Side-chain substitutions in a minibinder against a valyl-tRNA synthetase tRNA-binding arm

The site on this target, a Streptococcus protein containing the tRNA-binding arm domain of valyl-tRNA synthetase, posed a problem of mixed chemistry. Hydrophobic side chains on its helices and loops lay beside charged groups and exposed backbone, so a binder had to cover nonpolar surface without stranding polar atoms. All structures and outcomes here reflect how a structure prediction model saw the interface, and none was measured in a laboratory.

Target sequence: MIQKCGIIDIPQLADFLNVKGELARLDKKLLSNERFVANAKPEVVQEERDKQADYQAKYDATVARIDEMKKLVR

Starting binder, 92 residues: SIVRALTSHVAIAAVIAPDSKEVKRAIRRFIRLARRGASFREIVRIIRRIIRILRRLARRAKDKKTKRDLRELIRRMERRLRREEAAEAASQ

Predicted structure:
């Protein structure tokens, strides 16, 4: 049975954790790795920033959905 | 199933405690056990571990909203776990 309104399944939970992990990796690379940011070509840095934005949008959407689920979980 | 019953509660834990490595590790274990078709008792054990972690976080939390959210989640998880245990016993 695929997800009903207000319910999350195991694949969706696993994907949520993967998205969190990718955001942590990208944040570290883009914020803390001066060598990468200083030395990589602008196109490569921008690709990482685009990826970060995509994962951030996914994360935010999933968080919003889970926040709505708080009322439905008994 | 107990897995289906509690997966949404576990997801809420990940949102309320996003920076807790302990919560993340326990949730990954829950996922692994669920995917392997682990026994009812094994699933109960990992859910109880998650509750213990959440209780510690709730005691230490400084933010009132976080503390309240954790306490409410713990209450709901304990109630649902009791219902699942009762259902399992009745099917024995």
């Amino acid at each position: 049975m695929i997800q009903k309104c207000g319910i999350i399944d195991i694949p969706q939970l696993a994907d949520f954790l993967n998205v969190k992990g990718e955001l942590a990796r990208l944040d570290k690379k883009l914020l803390s790795n001066e060598r990468f940011v200083a030395n990589a070509k602008p196109e490569v840095v921008q690709e990482e920033r685009d990826k970060q934005a995509d994962y951030q949008a996914k994360y935010d959407a999933t968080v919003a959905r889970i926040d709505e689920m708080k009322k439905l979980v008994r | 199933s107990i897995v289906r019953a509690l997966t949404s509660h576990v997801a809420i834990a990940a949102v309320i405690a996003p920076d807790s490595k302990e919560v993340k590790r326990a949730i990954r274990r829950f996922i692994r056990l669920a995917r392997r078709g682990a026994s009812f008792r094994e699933i109960v054990r990992i859910i109880r571990r998650i509750i213990r972690i959440l209780r510690r976080l709730a005691r230490r939390a400084k933010d009132k909203k976080t503390k309240r959210d954790l306490r409410e989640l713990i209450r709901r998880m304990e109630r649902r776990l009791r219902r699942e245990e009762a259902a399992e016993a009745a099917s024995q």

Initially, binder helix 1 ran along the target's I8, L13, F16 and I66, helix 2 covered target I10, L13, A14 and L17, and helix 4 made polar contacts with target K70, V73 and R74. In each round, a script made substitutions in the reference, the best binder up to that point, and the variant was compared with it.

Round 1 combined T7->F and F30->T, and predicted affinity fell sharply. Binder T7 had nestled against target I8, D9, I10 and L13, with binder F30 covering the same I10 and L13. The variant could not be placed with confidence, so its contacts were unknown. Crowding at position 7 and lost bulk at 30 were both plausible causes.

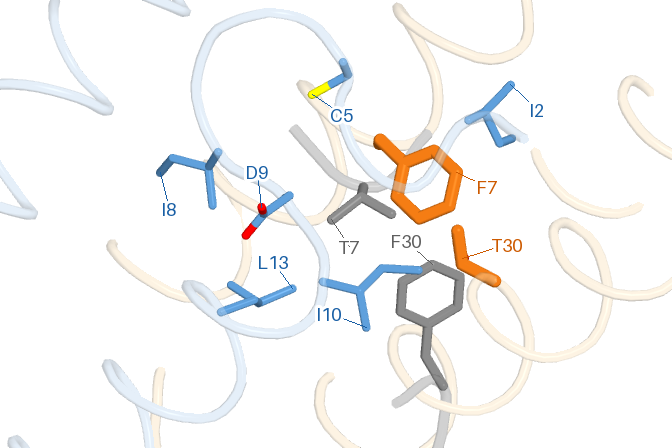
T7->F and F30->T near target I8, D9, I10 and L13, with old side chains gray, new ones orange and target residues blue. Only one of the repeated predictions is pictured each time, with dashes for its possible hydrogen bonds; the discussion ignores those that don't recur across predictions.

In round 2, H9->V, A14->Q and D69->Q lowered predicted affinity greatly. The new glutamine at 14 reached target L17 as well as F16, but set a polar amide against nonpolar groups. Binder V9 only grazed target V73, where histidine had packed, and neutral Q69 gave up the salt bridge to target K70. Any of these might have contributed.

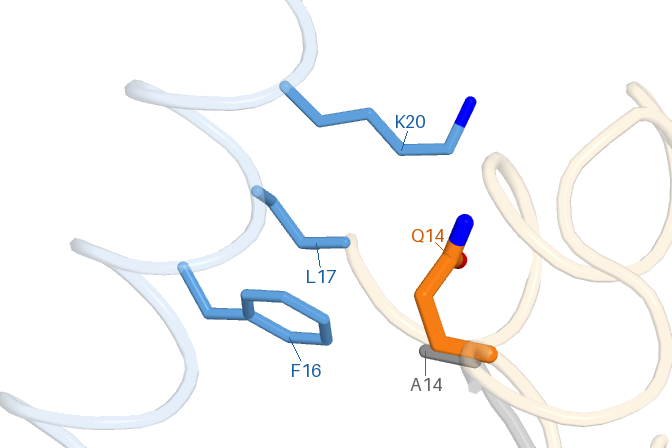
A14->Q beside target F16, L17 and K20.

Round 3 introduced A34->L, R79->M and R80->E, with a steep fall in predicted affinity. Binder A34 had rested on target I10, and binder R79 had hydrogen-bonded to the backbone of target R74. No reliable binding geometry emerged. Leucine may have been too large, and methionine's side chain could not donate that hydrogen bond.

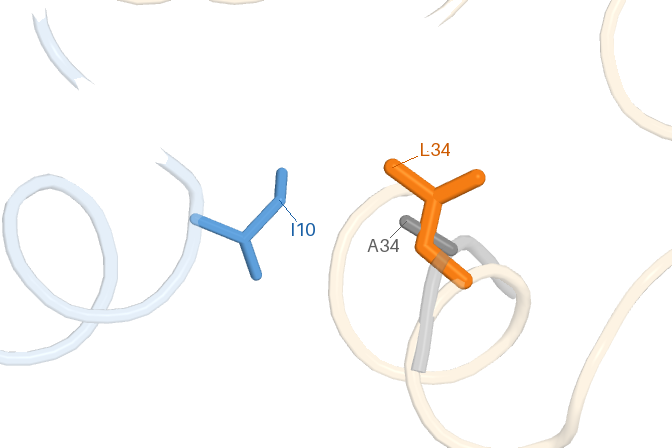
A34->L beside target I10.

With A14->L and K24->V in round 4, predicted affinity rose, and this variant became the reference. Alanine had touched only target F16, whereas leucine extended to target L17, presumably burying more hydrophobic surface. Binder position 24, previously without a steady contact, now brushed target L17 and K20. The two contributions could not be separated.

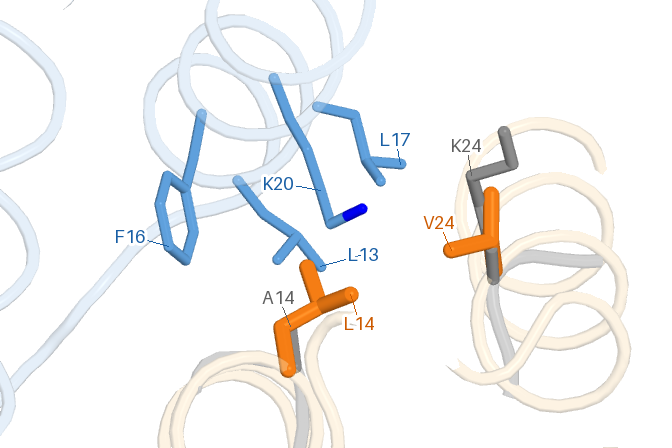
A14->L and K24->V near target L13, F16, L17 and K20.

Round 5 paired R4->H with A11->S and left predicted affinity essentially unchanged, so the reference stayed. Binder H4 merely skimmed target I7, and serine packed on target I8 as alanine had. A small hydroxyl seemed tolerable there, even though binder V10 and I27 lost contact with target L13 and L17, respectively.

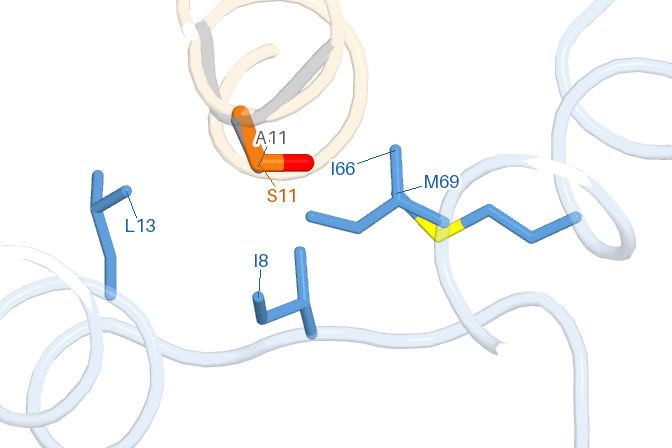
A11->S among target I8, L13, I66 and M69.

In round 6, R4->P, I12->R and L14->A made little difference to predicted affinity and were not retained. Binder position 4 stayed clear of the target, and alanine at 14 surrendered close packing on target F16 and L17. Binder I12 had covered target I66, M69, K70 and V73. Arginine kept I66 and formed a salt bridge with target D67, which may have offset the lost packing.

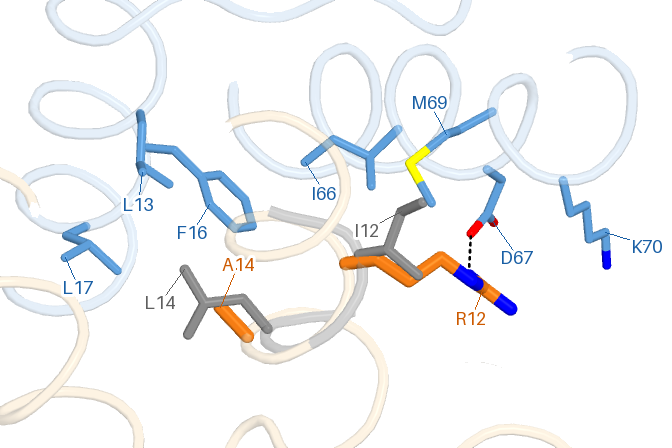
I12->R and L14->A with target F16, L17, I66, D67 and K70.

Predicted affinity dropped heavily in round 7, after R28->K, F30->I and I31->A. Binder K28 gained packing on target L17, but the smaller residues at 30 and 31 made only glancing contact with target I10, leaving behind target L13 and A14. Binder S8 also lost its hydrogen bond to the target I8 backbone. Trimming both neighbors probably left this hydrophobic patch underfilled.

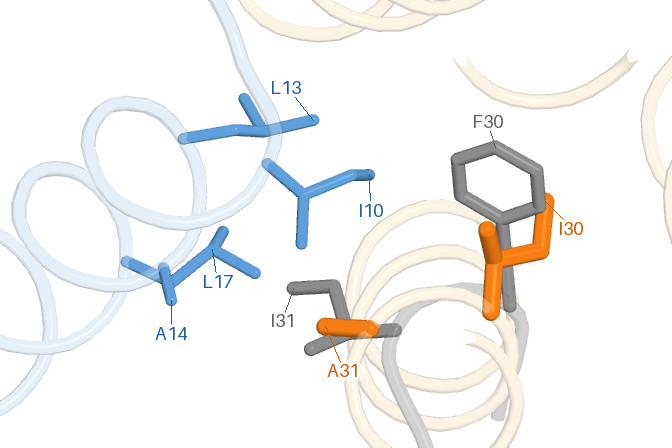
F30->I and I31->A facing target I10, L13, A14 and L17.

Round 8 brought A11->E and I16->A, and a large fall in predicted affinity. Binder position 16 lost only a marginal contact with target K70. Glutamate reached beyond target I8 to L13, F16 and I66 and formed a salt bridge with target R65. The cost of fitting a larger, charged group among hydrophobic residues may have outweighed those additions.

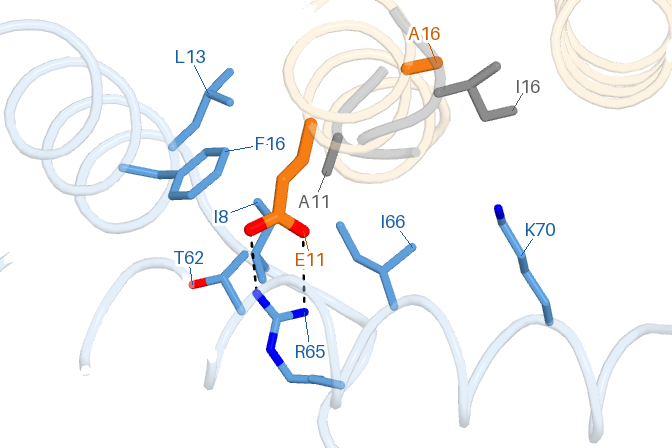
A11->E and I16->A near target I8, L13, F16, R65, I66 and K70.

Predicted affinity held steady with V3->L and F30->Y in round 9, and the reference was kept. Leucine lost the contact that valine had made with target I10. Tyrosine packed on target I10 and L13 just as phenylalanine had, suggesting that the shared aromatic ring was the useful feature.

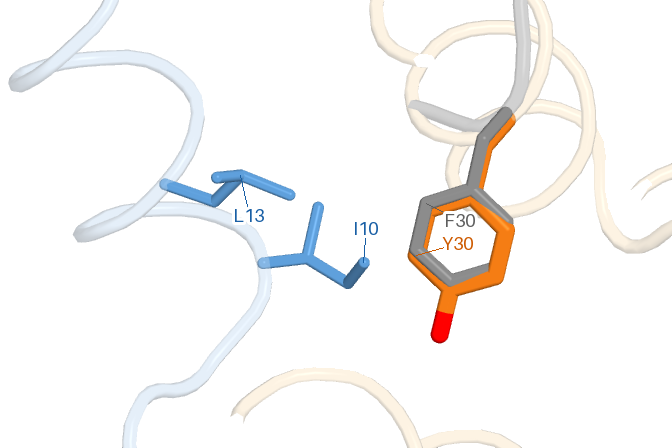
F30->Y beside target I10 and L13.

Round 10 tested I27->R and R28->M, and predicted affinity fell a long way. Binder I27 had packed on target L13 and L17, whereas arginine scarcely reached L17, and position 28 remained marginal. A salt bridge appeared between binder D19 and target K20, but the backbone hydrogen bond from binder P18 to that lysine disappeared. A long, charged side chain probably suited the leucines poorly.

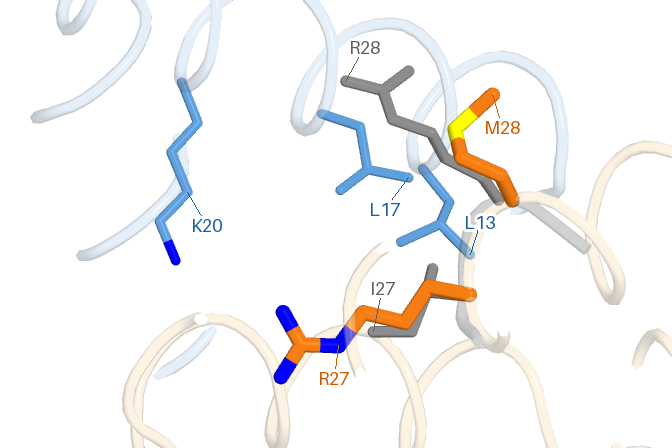
I27->R and R28->M near target L13, L17 and K20.

In round 11, I27->A, I31->V and R35->Q raised predicted affinity, and all were carried into a new reference. Binder A27 kept target L17 but released L13, V31 preserved the packing on target L13 and A14, and Q35 largely withdrew from target I10. Binder R28 now packed on target L17. Smaller side chains may have let helix 2 settle more comfortably, although the contacts alone did not explain the gain.

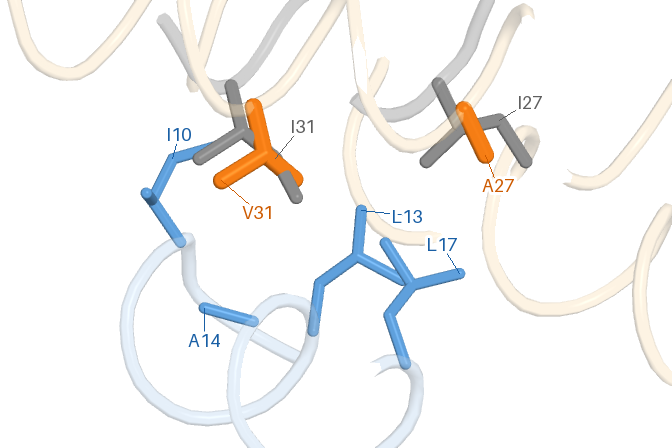
I27->A and I31->V facing target I10, L13, A14 and L17.

Round 12 applied T7->L, R28->L and V31->F, whereupon predicted affinity fell steeply. These binder positions had packed on target I8 through I10, L13, A14 and L17, but the variant had no trustworthy placement. As in round 1, position 7 had been enlarged, which suggested limited room there, though phenylalanine at 31 could also have caused crowding.

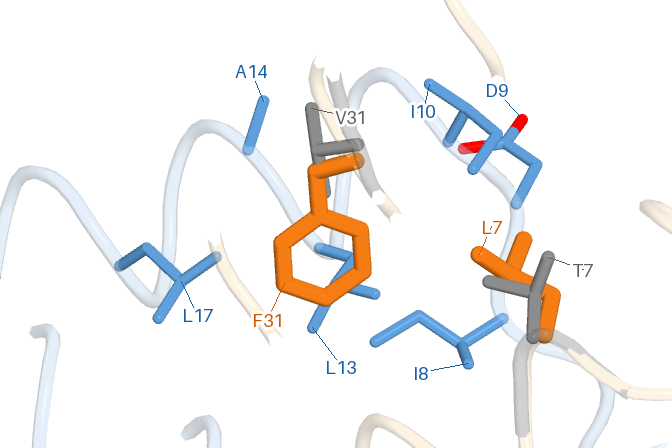
T7->L and V31->F near target I8, I10, L13 and A14, with the variant superimposed on the reference's pose.

A11->M and F30->D, in round 13, lowered predicted affinity. Methionine added target L13 and F16 to alanine's contacts with target I8 and I66, while aspartate hardly touched target I10 and L13. Exchanging an aromatic ring for a charge on that nonpolar patch was a likely cause, and methionine's own effect remained unresolved.

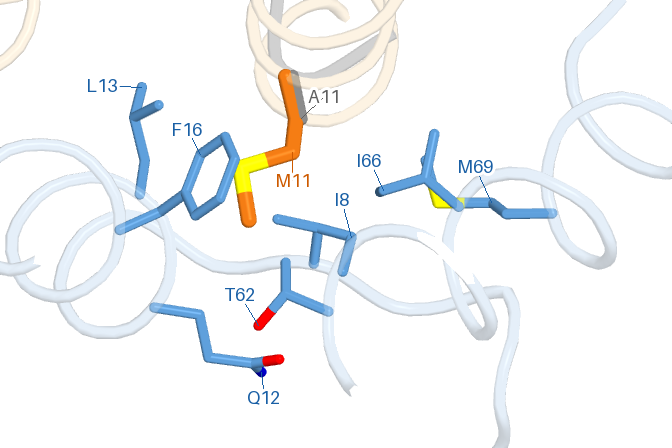
A11->M among target I8, L13, F16 and I66.

Round 14 combined L14->E with D69->L, and predicted affinity declined. Glutamate kept target L17 and formed a salt bridge with target K20, but lost target F16, as did binder V15. Leucine at 69 removed the salt bridge to target K70. The new ion pair apparently did not repay these losses.

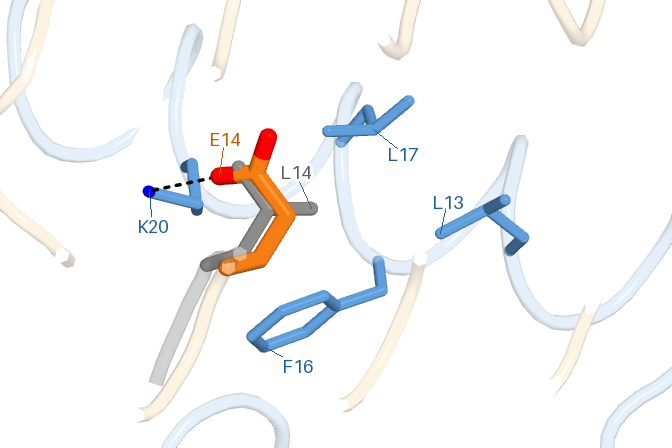
L14->E beside target F16, L17 and K20.

For A11->D, I12->F and R76->N in round 15, the fall in predicted affinity was large. Aspartate placed a charge against target I8 and I66, and phenylalanine lacked isoleucine's contact with target V73. Asparagine, much shorter than arginine, lost the hydrogen bonds to the target K70 and V73 backbone. Binder T7 and S8 also loosened from target I8, so the cause could not be localized.

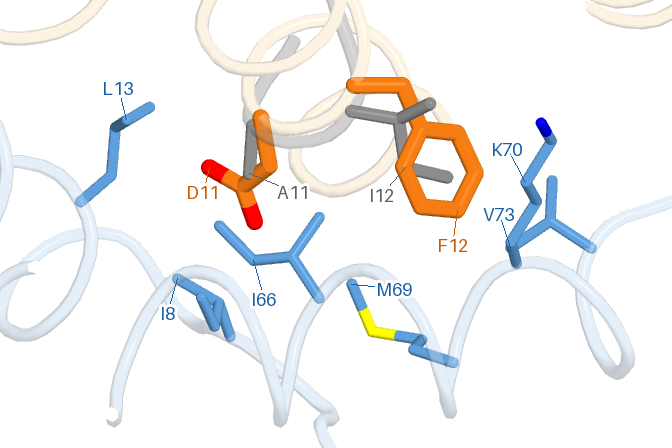
A11->D and I12->F with target I8, I66, M69, K70 and V73.

In round 16, V3->L and L14->N reduced predicted affinity. Binder position 3 again lost target I10. Position 14 traded packing on target F16 and L17 for a backbone hydrogen bond with target K20. Since V3->L had been tolerated in round 9, albeit in another background, asparagine was the likelier cause.

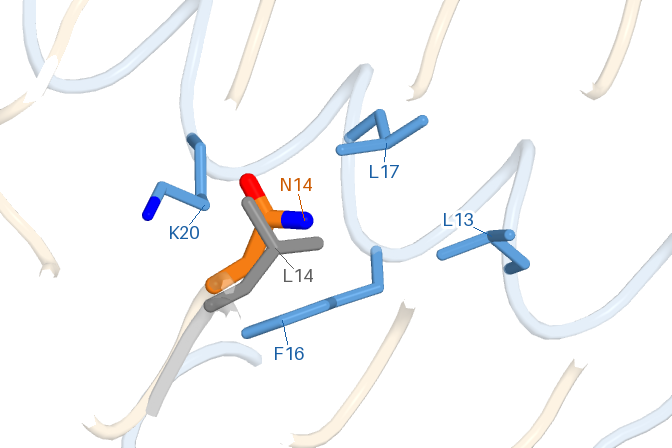
L14->N beside target F16, L17 and K20.

Round 17 introduced P18->K, F30->Y and V31->I, and predicted affinity went down. Binder K18 kept the backbone hydrogen bond to target K20, and Y30 still covered target I10 and L13. Binder I31 gained target L17 while binder A27 lost it. These modest shifts did not account for the result, though removing proline may have loosened the loop.

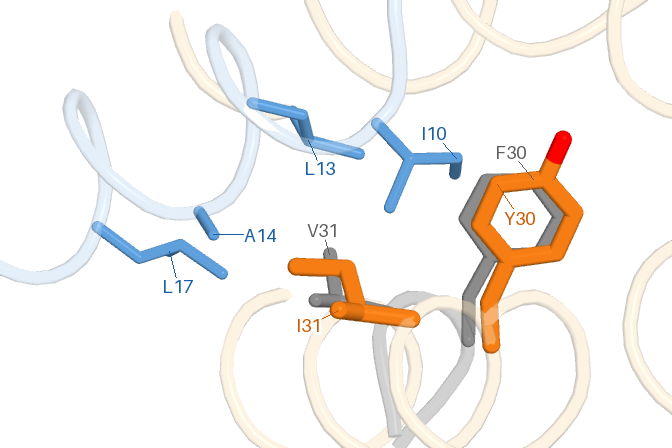
F30->Y and V31->I facing target I10, L13, A14 and L17.

The best design overall was the reference from round 11, carrying A14->L, K24->V, I27->A, I31->V and R35->Q. Its interface was modelled with confidence, and its predicted affinity was far above that of the starting binder.

Final binder: SIVRALTSHVAIALVIAPDSKEVVRAARRFVRLAQRGASFREIVRIIRRIIRILRRLARRAKDKKTKRDLRELIRRMERRLRREEAAEAASQ

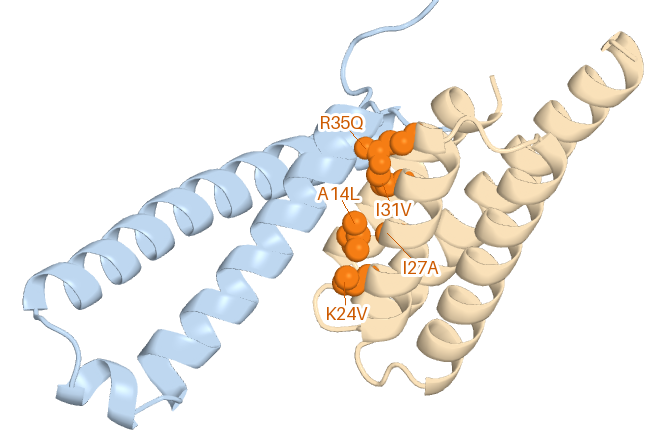
The final complex, with the target pale blue, the binder pale orange and side chains that differ from the start as orange spheres.

Taken together, the predictions favored closely fitted nonpolar packing bordered by polar contacts, although grouped substitutions left each preference an inference. On binder helix 1, they favored threonine at 7, a small uncharged residue at 11 against target I8, and leucine at 14 over target F16 and L17, with V15 covering target F16, V63 and I66. Position 12 accepted isoleucine on target I66 or an arginine that also reached target D67. On helix 2, they favored an aromatic ring at 30 over target I10 and L13, flanked by compact residues: alanine at 27 and 34, and valine at 31.

The favored design also kept hydrogen bonds from binder S8 and R76 to the target backbone, the binder P18 backbone bond to target K20, and the salt bridge between binder D69 and target K70. The predictions argued against bulk at binder positions 7, 31 and 34, charge at 11, 27 and 30, and polar side chains at 14, even where such a change brought a new salt bridge.